# Side-chain replacements in a minibinder for a Parasutterella antidote protein

The target is a putative addiction module antidote protein from Parasutterella.

Target sequence: MDVDDFIRDDKSAAVFLNEMIRLDSGDGSMVRLAIGNIIKCHNVSEIAKTACVSRASLYSAFNKDGNPSFDMVQKVLAAMGLGIQFVPLENR

Starting binder: SEEEEIARGIEANPEFREIGRALRRHIRAAEEAIAAGRGPGRARRALRRLLRARRILLSFYRKNLEQ

All structures and outcomes here are computed predictions, with no experimental measurements behind them.

## L57S

Problem. Report the expected binding outcome of L57S relative to the starting binder, the first incumbent.

Solution. Likely much impaired. Binder L57, in helix 3, rests against target F16, and the mutant has no reliably modelled placement. Small, polar serine probably cannot cover that aromatic ring.

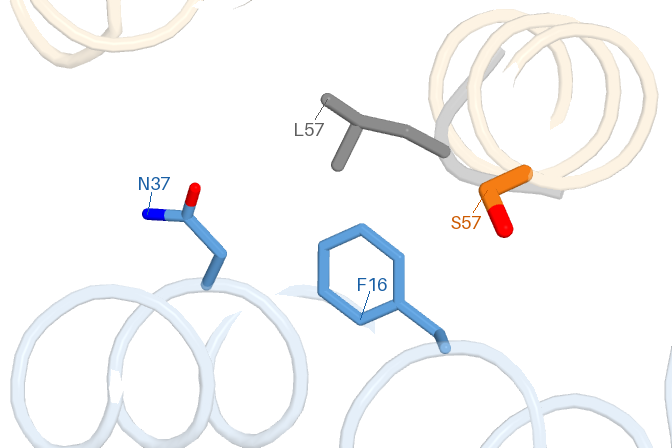
L57S overlaid on the incumbent's pose, with the old side chain gray, the new one orange, and target F16 and N37 blue. Here and below, any dashes link polar atoms that lie close in one sampled model; the description keeps to bonds found in a majority of the models.

## F60H

Problem. Is the F60H mutant predicted to bind more strongly than the incumbent?

Solution. No, about equally, so F60 stays. This helix 3 phenylalanine touches target S12, A13, I38 and C41. Histidine loses I38 but reaches target D9 and hydrogen-bonds to S12, perhaps offsetting the lost hydrophobic contact.

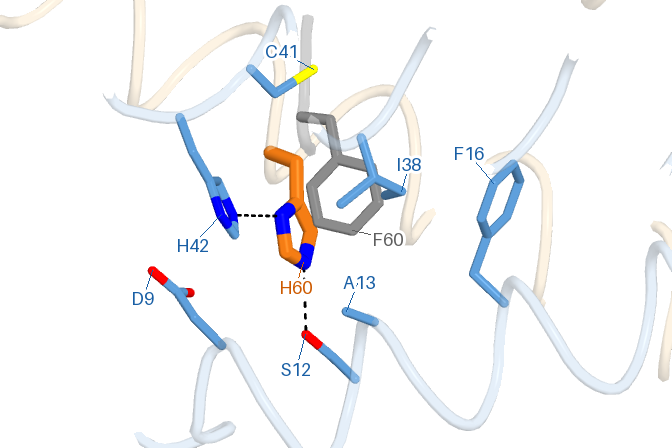
F60H among target D9, S12, A13, I38 and C41.

## R49Y

Problem. With R49Y, is binding tightened or loosened?

Solution. Greatly loosened, the prediction suggests. Binder R49, in helix 3, forms a salt bridge with target E19, despite lying near the positive target R22. Tyrosine cannot supply that charge pairing, and no convincing complex emerges.

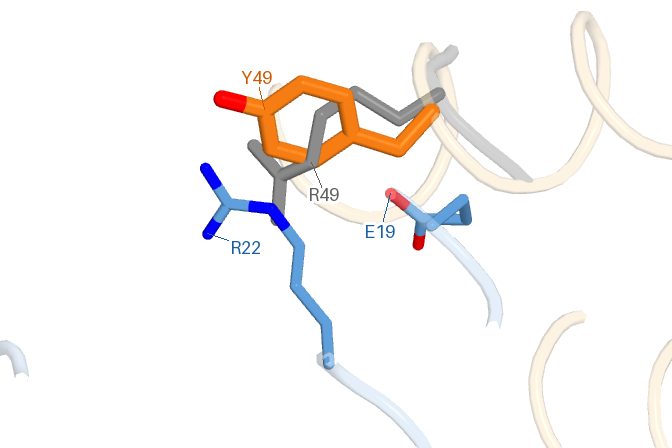
R49Y overlaid on the incumbent's pose beside target E19 and R22.

## R55F

Problem. What is the net effect of R55F on binding?

Solution. A predicted net loss. Binder R55, in helix 3, has no stable target partner. Phenylalanine reaches target V3 and F6, and binder I56 gains target F16, but binder F16 loses target C41 and binder F60 loses target A13. The new contacts may come at the expense of better ones.

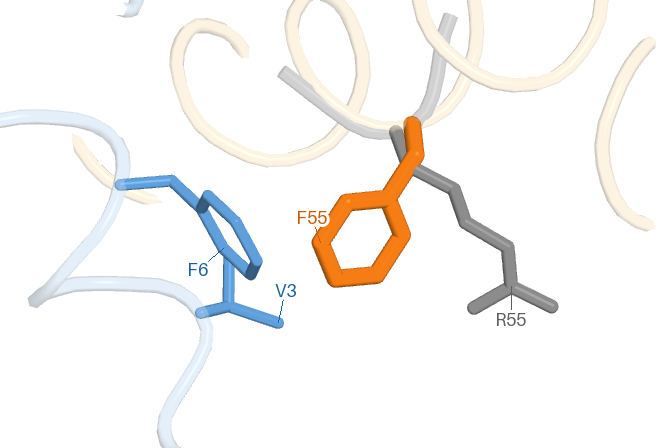
R55F with target V3 and F6.

## L23K

Problem. What does L23K do to the strength of the complex?

Solution. It is predicted to weaken it severely. Binder L23, in helix 2, lies against target M20. The mutant's placement is uncertain, plausibly because burying a charge beside methionine is costly.

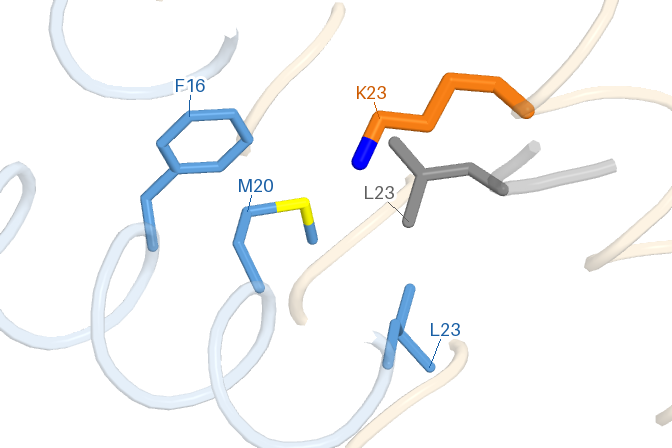
L23K overlaid on the incumbent's pose near target F16, M20 and L23.

## A22L

Problem. Report the expected binding outcome of A22L relative to the incumbent.

Solution. Likely impaired. Either side chain at this helix 2 position touches target M30. Elsewhere, binder E15 and F16 gain interactions with target K40, while binder L50 loses target E19. Extra bulk may shift the binder, though the contacts give no clear cause.

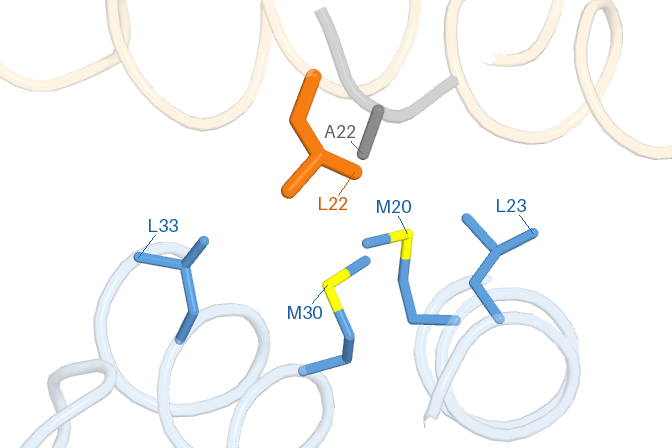
A22L with target M20, L23, M30 and L33.

## I56Q

Problem. Is the I56Q mutant expected to bind more strongly than the incumbent?

Solution. No, far more weakly. Binder I56, in helix 3, sits against target S12 and V15. Glutamine yields no dependable pose; its polar amide presumably suits the valine surface poorly.

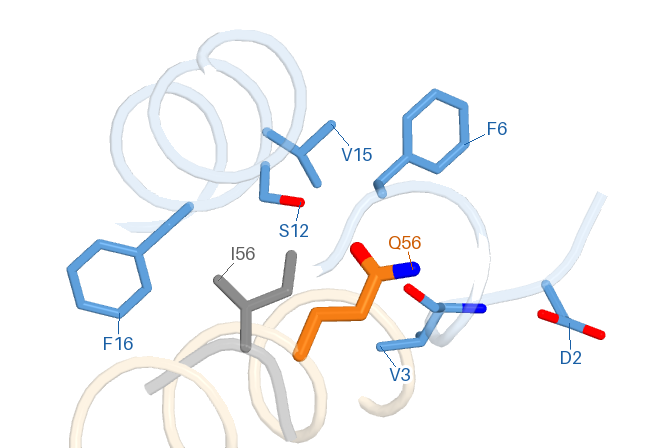
I56Q overlaid on the incumbent's pose near target S12, V15 and F16.

## R49M

Problem. Does R49M tighten or loosen binding?

Solution. It loosens predicted binding sharply, leaving no trustworthy arrangement. Methionine is long and flexible like arginine but cannot form the salt bridge to target E19. Together with R49Y, this suggests that the charge matters.

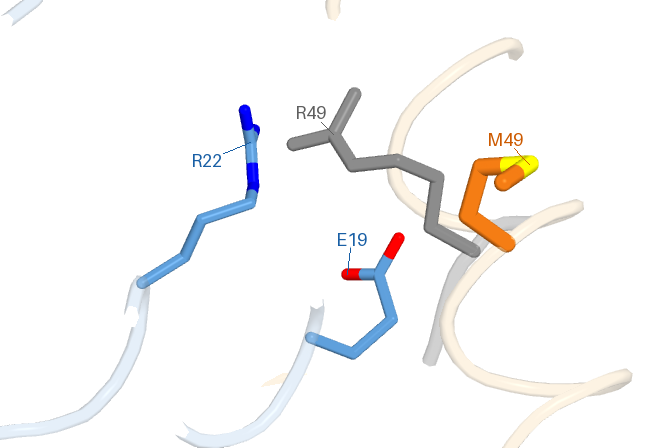
R49M beside target E19 and R22.

## I19V

Problem. What net effect does I19V have on binding?

Solution. A predicted gain, making this mutant the incumbent. In helix 2, isoleucine touches target F16, M20 and A34, whereas valine touches target F16, M30 and L33. Binder L23, I56 and L57 gain target L23, F16 and N37 respectively, although binder F16 loses target C41. A slightly smaller hydrophobic side chain may let both helices settle better.

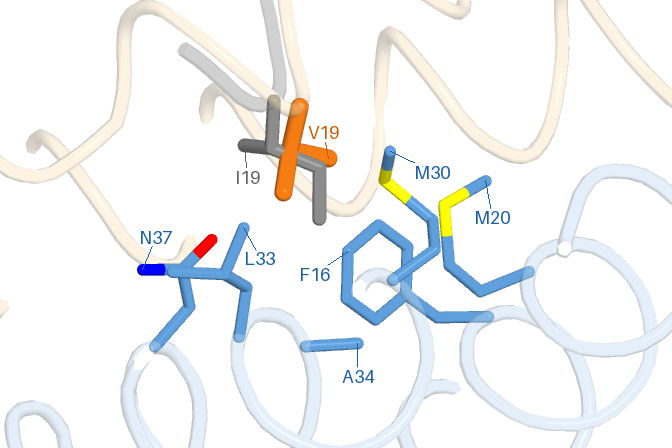
I19V among target F16, M20, M30, L33 and A34.

## I56T

Problem. What does I56T do to the strength of the complex?

Solution. It weakens the modelled complex greatly. Binder I56 now spans target S12, V15 and F16, and threonine leaves the docking unresolved. Threonine keeps the branching but is smaller and polar, so, as with glutamine, lost hydrophobic surface is the likely cause.

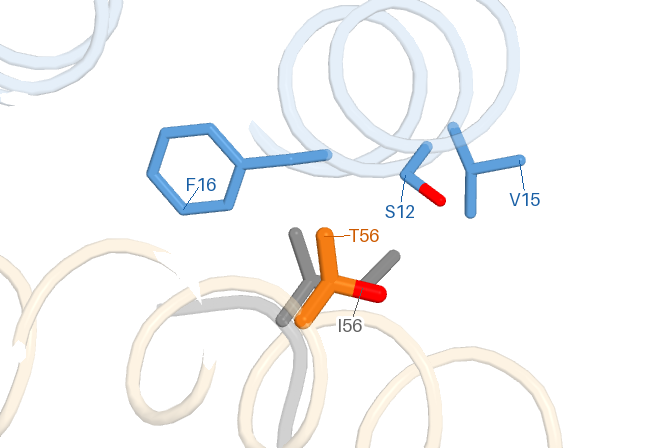
I56T with target S12, V15 and F16.

## L23V

Problem. Report the expected outcome of L23V against the incumbent.

Solution. Binding is likely much impaired. Binder L23 now meets target M20 and L23, while the mutant finds no reliable position. Valine is hydrophobic but shorter, suggesting that this site also needs reach.

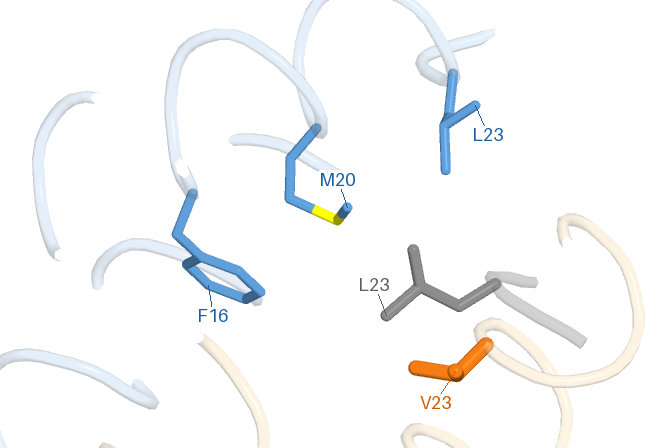
L23V overlaid on the incumbent's pose near target F16, M20 and L23.

## F16W

Problem. Is the F16W mutant predicted to be a stronger binder than the incumbent?

Solution. Yes, stronger, and the incumbent becomes I19V+F16W. This binder loop residue keeps target N37 and adds target K40, whose long side chain may suit the broader ring. Binder V19 also gains target M20, while binder L57 loses target N37.

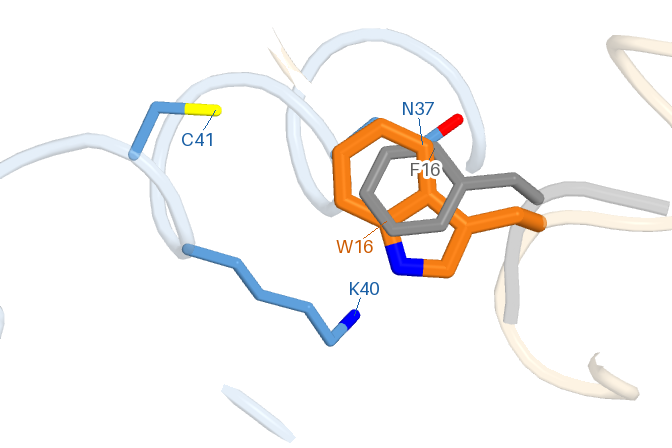
F16W beside target N37, K40 and C41.

## N64M

Problem. With N64M, is binding tightened or loosened?

Solution. Tightened, according to the prediction, so N64M joins the incumbent. In helix 3, asparagine hydrogen-bonds to the backbone of target K40; methionine instead lies against target K40 and C41. Binder E15 gains a salt bridge to target K40, and binder Q67 a hydrogen bond to the target H42 backbone. Nonpolar packing and these added links apparently outweigh the lost bond.

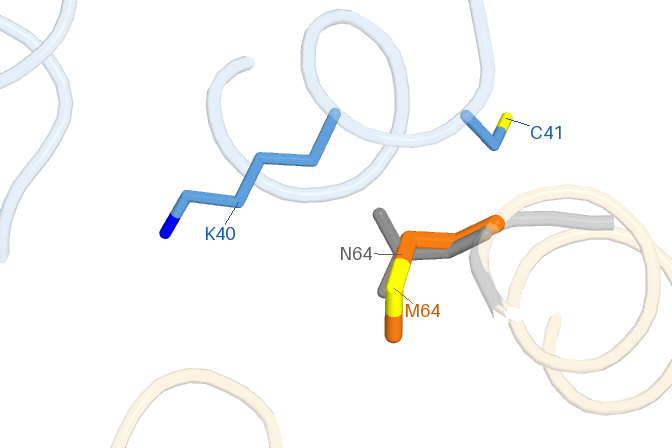
N64M with target K40 and C41.

## K63Q

Problem. What is the net effect of introducing K63Q into the incumbent?

Solution. Essentially none is predicted, so K63 stays. This helix 3 lysine forms a salt bridge with target D9 and touches target C41, which glutamine only grazes. The bridge may contribute little, as is common when water competes for the charges.

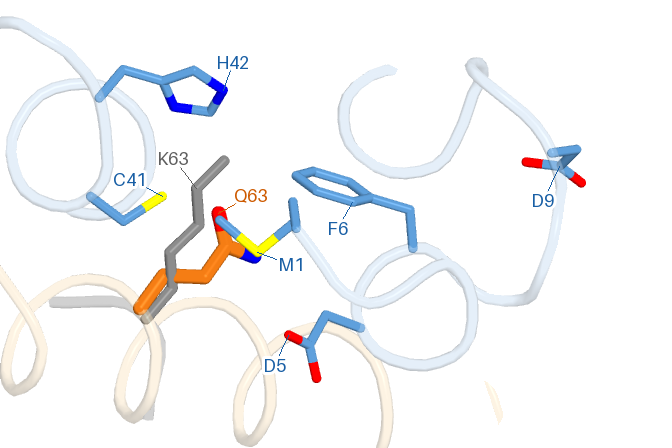
K63Q near target D9, C41 and H42.

## L57F

Problem. What does L57F do to the modelled strength of the complex?

Solution. Nothing notable, and L57 remains. Phenylalanine keeps target F16 and adds target N37. Binder Q67 gains target C41, but binder L23 loses target L23. Given the serine result, a sizeable hydrophobic side chain seems to be what counts.

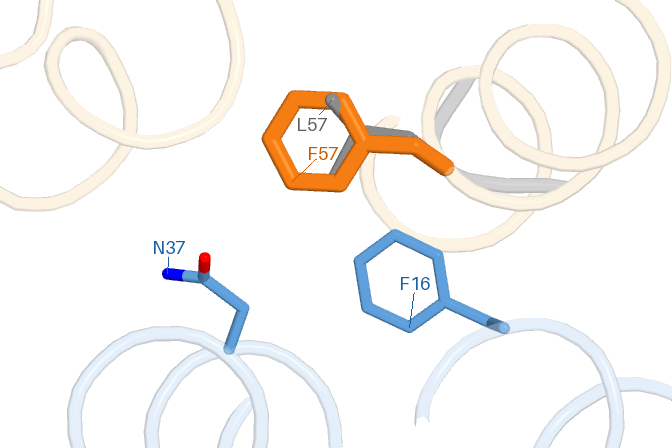
L57F beside target F16 and N37.

## E18L

Problem. Report the expected binding outcome of E18L relative to the incumbent.

Solution. Likely comparable, so E18 stays. This helix 2 glutamate touches target L33 and forms a salt bridge with target K64. Leucine contacts both without a charge, while binder V19 loses target M20. Packing may compensate for the missing bridge.

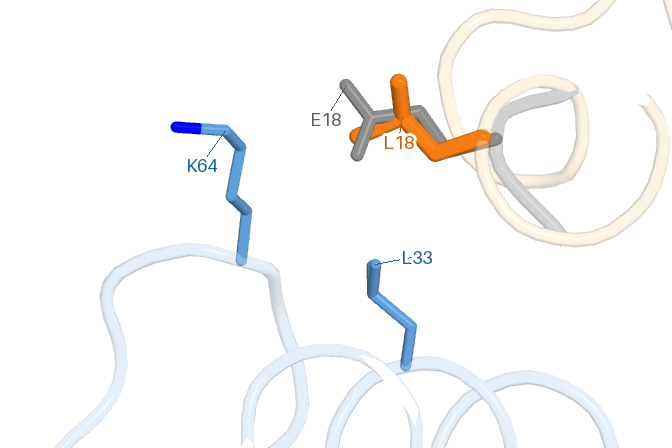
E18L with target L33 and K64.

## E18Q

Problem. Is the E18Q mutant expected to be a stronger binder than the incumbent?

Solution. No, roughly equivalent, and it is not carried forward. Glutamine also touches target L33 and K64, and binder V19 gains target M30. Both neutral replacements suggest that this charge is dispensable.

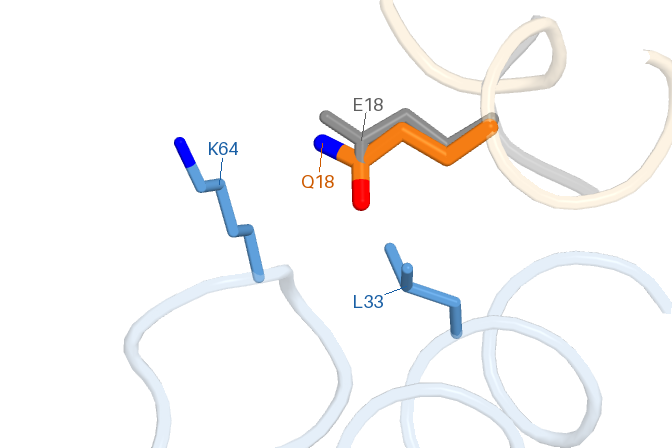
E18Q with target L33 and K64.

## R42W

Problem. Does R42W tighten or loosen predicted binding?

Solution. Seemingly neither, and the incumbent stands. Neither side chain at this helix 3 position makes lasting contact with the target, which probably explains the indifference.

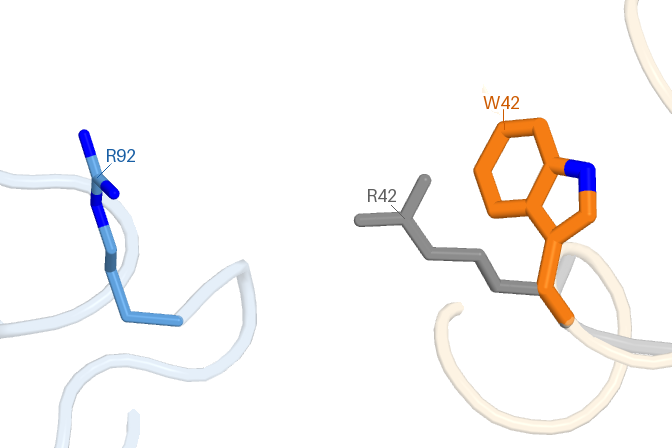
R42W with target R92.

## I19V+F16W+N64M

The best design overall carries these three replacements. Its interface is confidently modelled, and it is predicted to bind far better than the starting binder.

Final sequence: SEEEEIARGIEANPEWREVGRALRRHIRAAEEAIAAGRGPGRARRALRRLLRARRILLSFYRKMLEQ

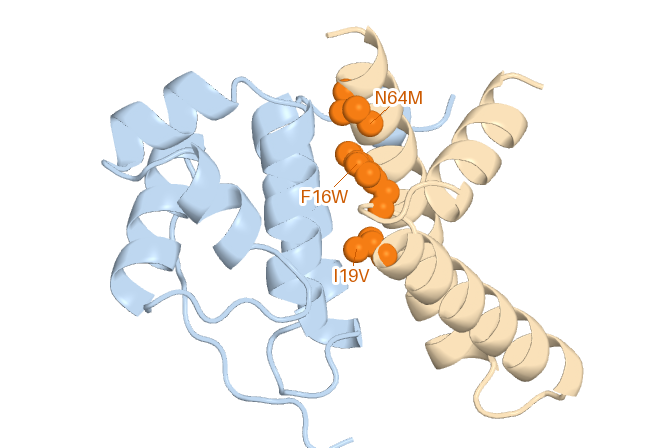
The final complex, with the target pale blue, the binder pale orange and the I19V+F16W+N64M side chains as orange spheres.

The predictions favor a hydrophobic core fitted closely to the target's helices. On binder helix 2, that means valine at 19 against target F16, M20 and L33, a small alanine at 22 against target M30, and leucine at 23 reaching target M20 and L23. On helix 3, it means isoleucine at 56 and leucine or phenylalanine at 57 over target F16, with phenylalanine or histidine at 60 near target A13 and C41.

Around this core, they favor tryptophan at binder position 16 beside target N37, methionine at 64 against target K40 and C41, and arginine at 49 paired with target E19. The salt bridges from binder positions 18 and 63 appear optional.

In the binder, the predictions argue against polar replacements at 23, 56 or 57, a shorter side chain at 23, an uncharged one at 49, extra bulk at 22 and phenylalanine at 55.